# Fitting a nanobody to a PemK/MazF toxin

The surface this nanobody covers is a helix and its neighboring strands and loops, with hydrophobic side chains in the middle and acidic ones at the rim. It belongs to a PemK/MazF family toxin from a type II toxin-antitoxin system in Fusobacteriales. All structures and outcomes here are computed, not measured.

Target sequence: MTYDILGVYLVDFKANNIGGEMSGKHYALILSELSKKDYTLLAAPITSKKAGKKYRGGFTIDCTKYQKNPTHKKAFVKIRKMREISKSRIYGDKIYDLDVKDKEQLQKVFQKFFSFLDELDDIQIKAEGTF

Starting nanobody: QVQLVETGGGLVQPGGSLKLSCAASGSTSSIFSMGWYRQAPGKQRELVATMYSFGGTNSEDSVKGRFTISRDNAKNTVYLQMNSLKPEDTAVYYCNAITVRGGFRRYWGQGTQVTVSS

A model of the two together, with the target as the first chain:
């Protein structure tokens, strides 16, 4: 089936690694079709925000814009935890699409991330020199 | 492995337009972003514009309103439409791709010269 880019769906993130990787069923933002051949998408998990807890590497969504009675009013899209998933892990219909304001936040997160990668490349080139 | 080939560079008068193309080939399935950097003689390479797989774009302030990045997903090709060109836009323009399968990897084209001169 076709899944909407920047749509939010329920996804089963099965644990397969050591440490703080997300597991179990979570809402997730679909960022891209990643492989038609392998039937995969790039997705970022979404978690409820808890008061007093710090969140980094993503952006906050006001769930009340999209859902009549959300379990939590605010959620965090964990862009730093984005990963390839099989489309077979996606359950049910699209829950919502990001609005323009949240799409702008997403772009800012990636702009910052890729600017940081450019800086690292410049440092490595200077440090390594030529052979 | 991803190979990138740029076309569309050339000599143009100030105020003119050019359209650059970058075709990706090889293991293109995990390309997350494609974009353009430029490097003028004696200067550091700088970002011009990037397009992400989700359709969002980022571009430097000096080219906003003049340059537009676009993509043909069926051809794995990204374009840079450059309008209202200035002598300051003279540079070698490099295509860049970032893939996300198995970590982030960055790929570069060989570059295409853009010269803006009377």
């Amino acid at each position: 089936m076709t899944y909407d880019i920047l749509g939010v769906y329920l996804v089963d993130f099965k644990a397969n690694n050591i440490g703080g990787e997300m597991s179990g069923k979570h809402y997730a933002l679909i960022l891209s079709e990643l492989s038609k051949k392998d039937y995969t998408l790039l997705a970022a998990p979404i978690t409820s925000k808890k008061a007093g807890k710090k969140y980094r590497g993503g952006f906050t969504i006001d769930c009340t814009k999209y859902q009549k009675n959300p379990t939590h009013k605010k959620a965090f899209v964990k862009i730093r935890k984005m990963r390839e998933i099989s489309k077979s892990r996606i359950y049910g219909d699209k829950i919502y699409d990001l609005d323009v304001k949240d799409k702008e936040q997403l772009q800012k997160v990636f702009q910052k991330f890729f600017s940081f990668l450019d800086e690292l490349d410049d440092i490595q080139i200077k440090a390594e020199g030529t052979f | 492995q991803v190979q990138l080939v740029e076309t569309g560079g050339g000599l143009v008068q100030p105020g003119g337009s050019l359209k650059l193309s970058c075709a990706a080939s090889g293991s293109t399935s995990s390309i997350f972003s494609m974009g353009w950097y430029r490097q003028a003689p004696g200067k550091q390479r700088e970002l011009v514009a990037t397009m992400y797989s989700f359709g969002g774009t980022n571009s430097e302030d000096s080219v906003k309103g003049r340059f537009t990045i676009s993509r043909d997903n069926a051809k794995n090709t990204v374009y840079l439409q450059m309008n209202s060109l200035k002598p300051e836009d003279t540079a070698v323009y490099y295509c860049n791709a970032i893939t996300v399968r198995g970590g982030f990897r960055r790929y570069w084209g060989q570059g295409t010269q853009v010269t803006v001169s009377s």

Numbering runs sequentially along each chain, and residues belong to the binder unless marked as the target's. Each design modifies the template, the best sequence so far.

## The helix and its surroundings

What does S29V/F32M/R106G do to the starting template? Predicted affinity decreases sharply, and no reliable pose emerges. Glycine removes the salt bridge from R106 in CDR3 to target D118, while methionine replaces a CDR1 ring resting on target L42, F110 and F114. Either loss could matter.

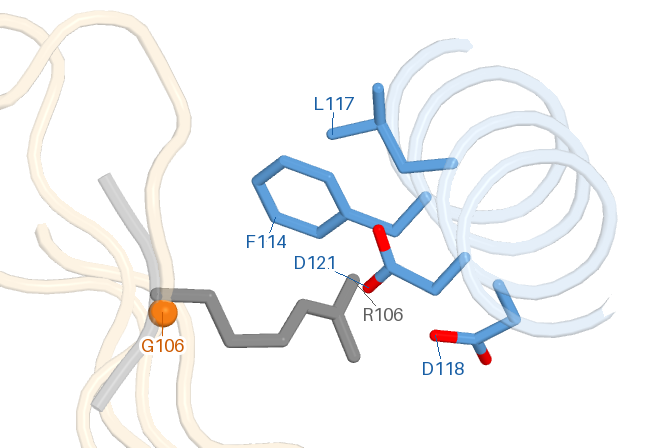
R106G overlaid on the template's pose near target D118, with the old side chain gray, the new orange and target residues blue. Here and below, any dashes link polar atoms that lie close in one sampled model; the description keeps to bonds found in a majority of the models.

How does T57I/N58R fare in CDR2? It comes out behind in the prediction. Position 57 keeps its backbone hydrogen bond to target Q107, but R58 lies against target Q111 without asparagine's hydrogen bond. The binder shifts, also losing R101's salt bridge to target D38.

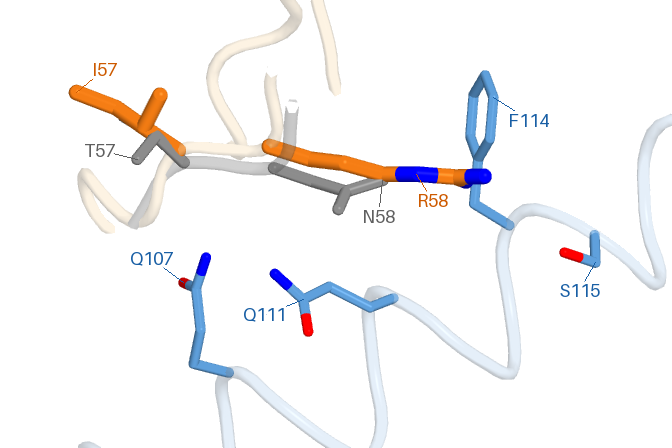
T57I/N58R beside target Q107 and Q111.

What about F54N/G56D? Predicted affinity is about level, and the template stays. F54 gives up its hydrophobic seat among target L6, L106 and F110. In a different pose, D56 forms salt bridges with target K81 and R83, which may compensate.

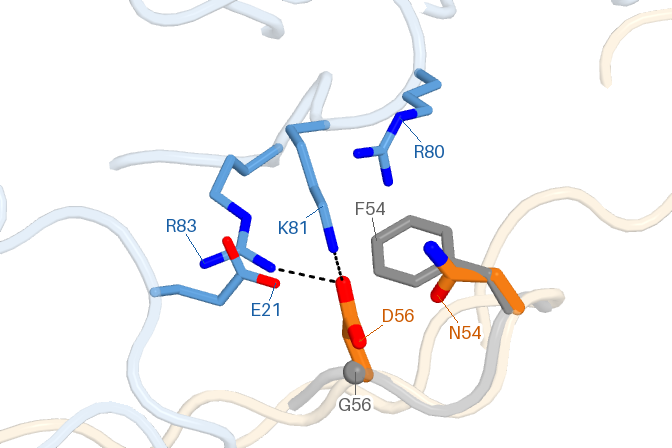
F54N/G56D near target K81 and R83, with the old binder overlaid on the new pose.

Where does S29A/F54V lead? It is predicted to diminish binding. A29 loses serine's faint contacts, and the binder docks differently, with V54 against target F113. Valine may be too small to fill the ring's former site.

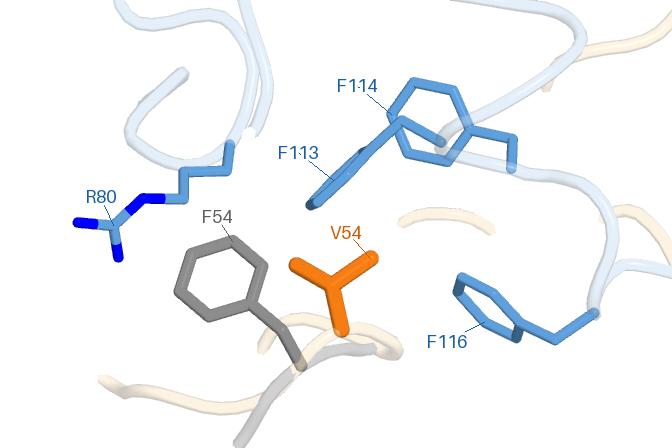
F54V near target F113, with the old binder overlaid on the new pose.

What follows from F32E/T57V/R101G? It is predicted to destabilize the complex severely, leaving no dependable pose. Glutamate puts a charge where F32 meets hydrophobic side chains, and glycine removes R101's salt bridges to target D38 and E84. Both are plausible costs.

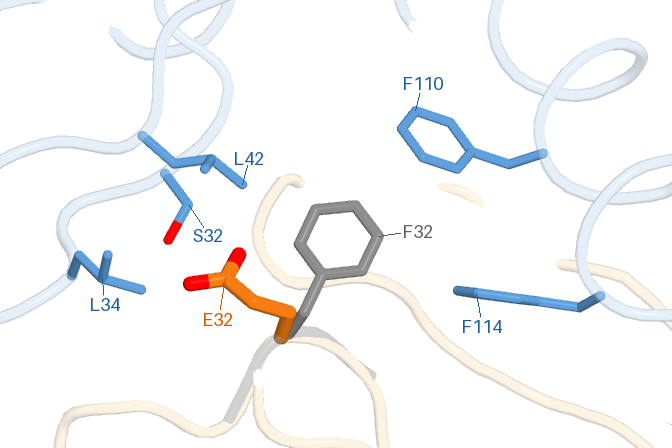
F32E overlaid on the template's pose near target L42, F110 and F114.

How does F54S/T57Y compare? It falls far behind in the prediction and cannot be placed reliably. Small, polar serine probably cannot replace F54's packing, though the bulky tyrosine at 57 may contribute too.

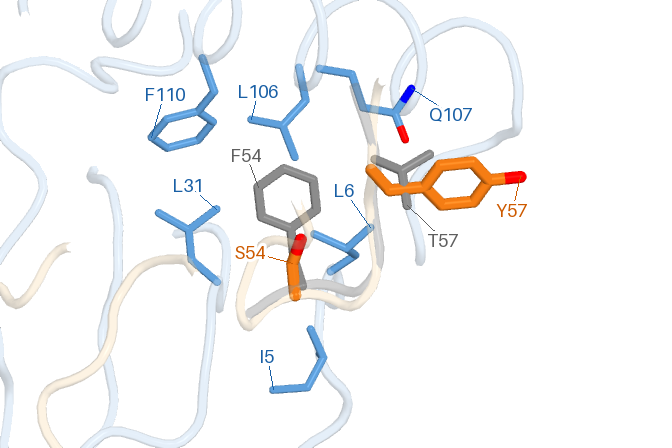
F54S/T57Y overlaid on the template's pose near target L6, Q107 and F110.

And S30W/R106V? Predicted affinity drops steeply, with the pose unresolved. Valine cannot pair with target D118 as arginine does, and tryptophan adds bulk where S30 only grazes target L34.

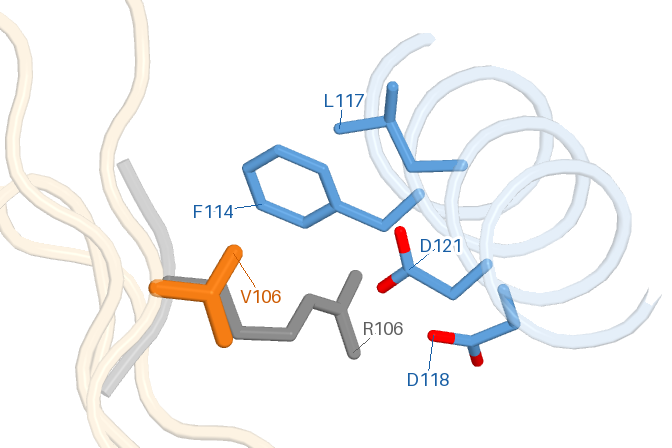
R106V overlaid on the template's pose near target L117 and D118.

What happens with T57I/N58R/T99S? It is predicted to stabilize the complex, and all three swaps enter the template. I57 keeps the backbone bond to target Q107. In a shifted pose, the long, positive R58 hydrogen-bonds to target S115 and forms a salt bridge with target D118, while S29 gains hydrogen bonds to target T40 and E84.

Only T99S separates this design from T57I/N58R, so it makes the difference in this setting. Neither residue at 99 makes steady target contact, suggesting an indirect effect, perhaps on the shape of CDR3.

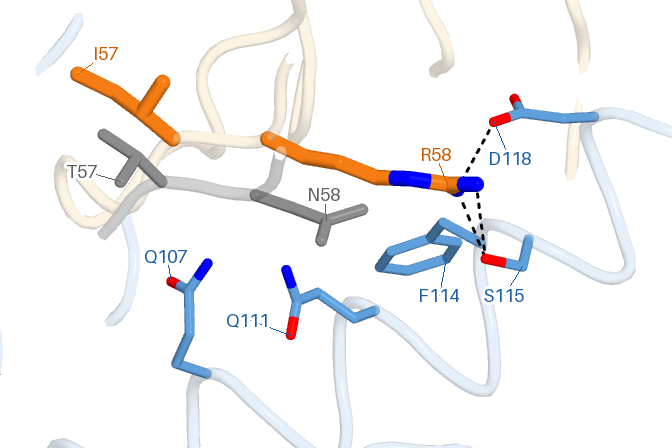
T57I/N58R beside target Q107, Q111, S115 and D118.

## The strands and the helix's far end

What does S30T/I98L do to this template? Predicted affinity decreases greatly, and the pose becomes uncertain. S30 only brushes target L42 and E84, while I98 rests against target L117. Altered branching might spoil the fit, but the contacts do not explain so large an effect.

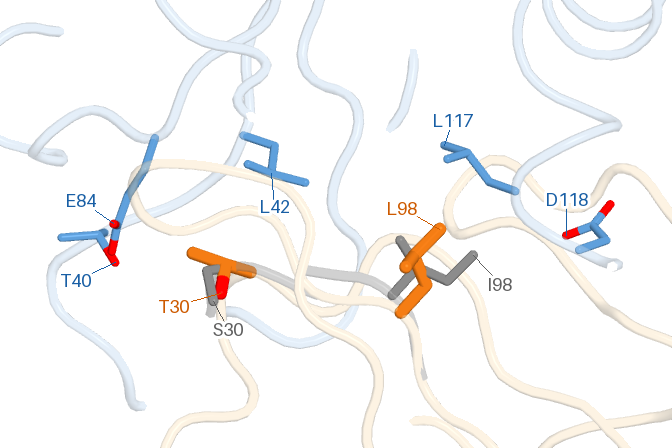
S30T/I98L near target L42, E84 and L117.

How does T28S/F32L/R106I fare? It comes out far behind in the prediction, without a trustworthy pose. Isoleucine cannot keep R106's salt bridge to target D118, and leucine reshapes F32's contact with target M82 and L117. T28 has little contact to lose.

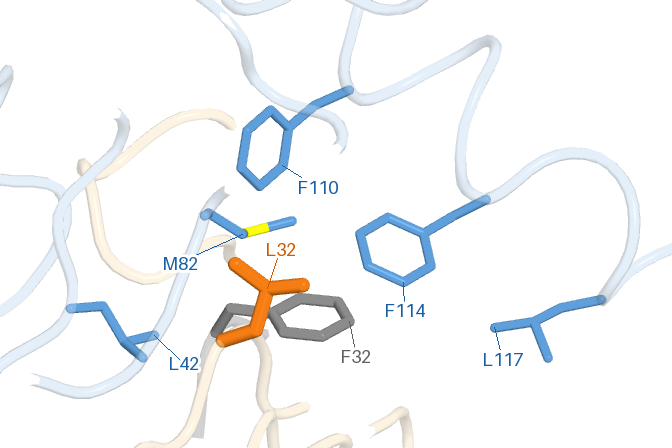
F32L near target M82, F114 and L117.

What about S53Q/F104Y/R105V? It is predicted to diminish binding strongly, and no clear docking emerges. Glutamine may be too long to copy S53's hydrogen bond to the backbone of target L31. Tyrosine adds a hydroxyl where F104 meets target L117, while R105 has no steady target partner.

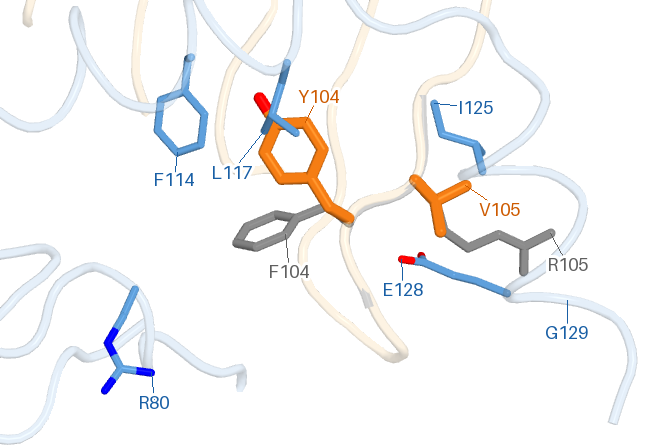
F104Y/R105V overlaid on the template's pose near target F114 and L117.

Where does S29R/Y52N/G56L land? Far behind in the prediction, with no settled pose. Arginine is probably too large to reproduce S29's hydrogen bonds to target T40 and E84. Asparagine lacks the broad ring that Y52 lays across target F110, Q111 and F114.

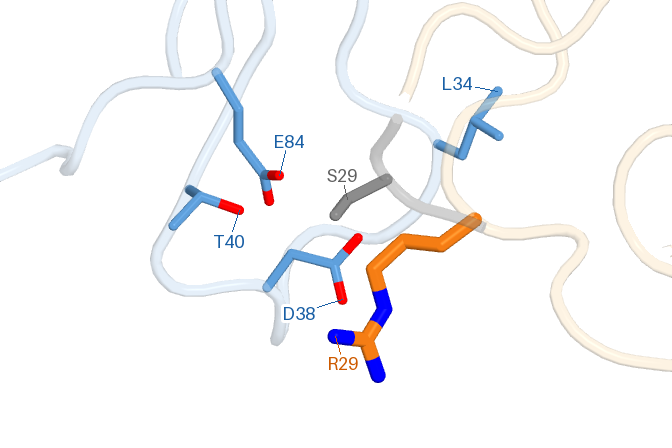
S29R near target D38, T40 and E84.

What comes of F32A/R106K? It is predicted to boost binding greatly, and both swaps join the template. Lysine keeps arginine's hydrogen bond to the backbone of target L117 and its salt bridge to target D118, then adds a bridge to target D121. A32 touches target F114, whereas F32 meets target M82 and L117, and V100 gains contact with target L42. Better charge pairing and less crowding may both help, but neither swap is tested alone.

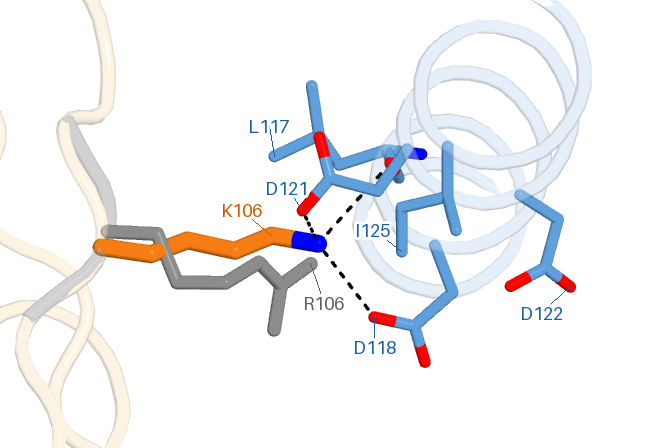
R106K beside target L117, D118 and D121.

## Around the aromatic patch

How does S29L/S30D/Y52L compare? Predicted affinity falls sharply. L29 touches target D38 but cannot make serine's hydrogen bonds, and D30 brings a negative charge close to target E84. L52 still meets target F110 and F114 but loses tyrosine's reach to target Q107 and Q111. Framework residues R71 and N73 also lose their polar links to target E33.

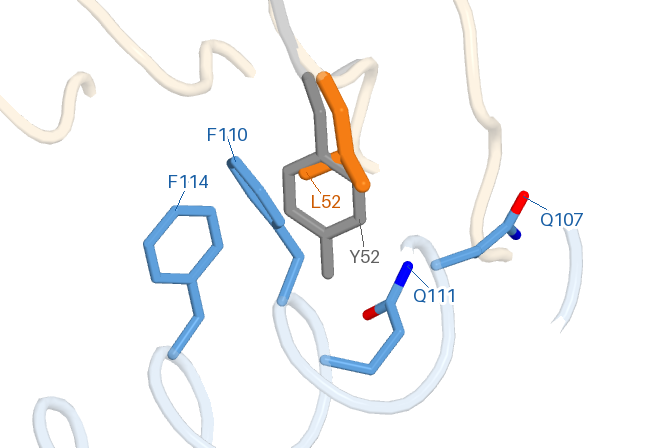
Y52L beside target Q107, F110, Q111 and F114.

What does A32M/G56L change? It is predicted to destabilize the complex heavily. M32 reaches target M82 and F110, and L56 leans on target Q107. Yet the binder shifts, separating S33 from target F114 and Y52 from target Q107 and Q111. The added bulk seems to cost existing contacts.

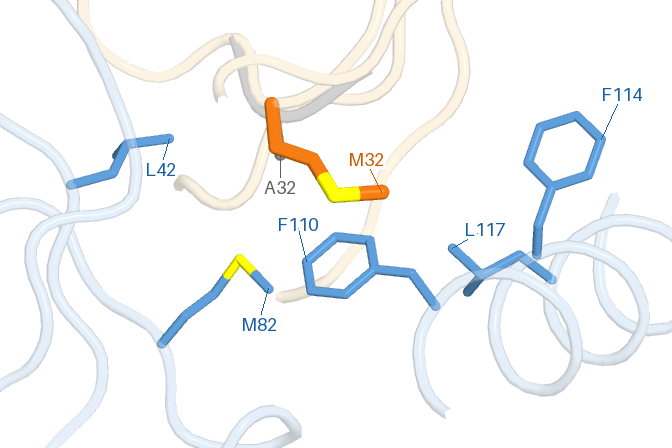
A32M near target M82, F110 and F114.

And G56R/I98V? It trails far behind in the prediction, with no credible pose. Arginine adds bulk and charge where glycine just skims target Q107, and valine shortens a side chain resting on target F114. Crowding or lost packing could be responsible.

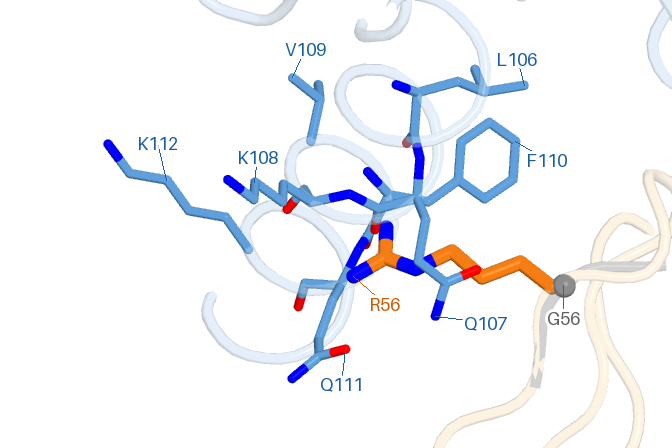
G56R overlaid on the template's pose near target Q107, K108 and Q111.

What happens with I31L/F54Y? Predicted affinity decreases steeply, and the docking is uncertain. F54 nestles among target I5, L6, L31, L106 and F110, a hydrophobic pocket that may not tolerate a hydroxyl. I31 hardly contacts the target, but its swap could affect the shape of CDR1.

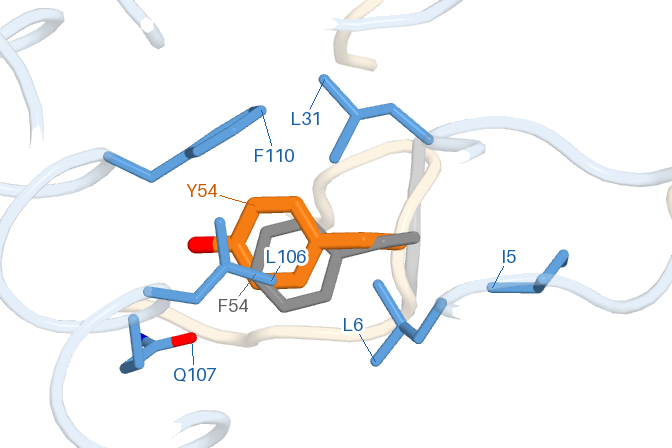
F54Y overlaid on the template's pose near target L6, L31, L106 and F110.

## What this surface wants

The best design overall carries F32A/T57I/N58R/T99S/R106K and comes out far ahead of the start in the prediction.

Its sequence: QVQLVETGGGLVQPGGSLKLSCAASGSTSSIASMGWYRQAPGKQRELVATMYSFGGIRSEDSVKGRFTISRDNAKNTVYLQMNSLKPEDTAVYYCNAISVRGGFRKYWGQGTQVTVSS

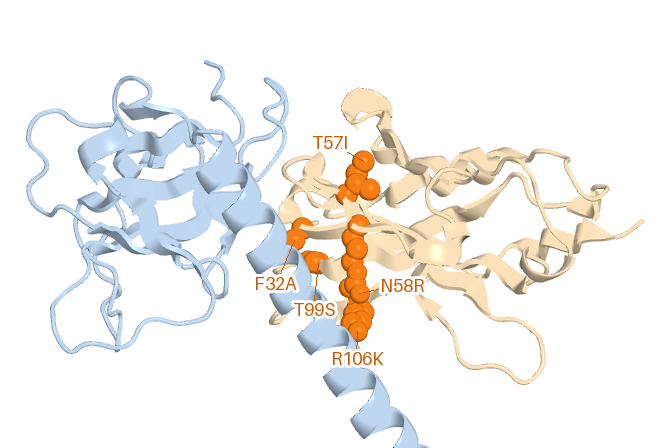
The whole final complex, with the target pale blue, the binder pale orange and side chains that differ from the start as orange spheres.

The predictions favor a hydrophobic center: phenylalanine at 54 in the pocket by target L6 and F110, tyrosine at 52 along the helix, small A32 and branched I98 against target F114, and V100 and F104 around target M82.

At the rim they favor matched polar groups. K106 pairs with target D118 and D121, R101 with target E84, and R71 with target E33, while short serines at 29 and 53 supply hydrogen bonds. I57 and R58 come out ahead only alongside S99.

The predictions argue against losing the positive charge at 106, placing acids at 30 or 32, adding leucine or arginine at 56, or replacing F54 if this pose is to be kept. Each warning comes from swaps made in combination, so the contribution of any one position remains an inference.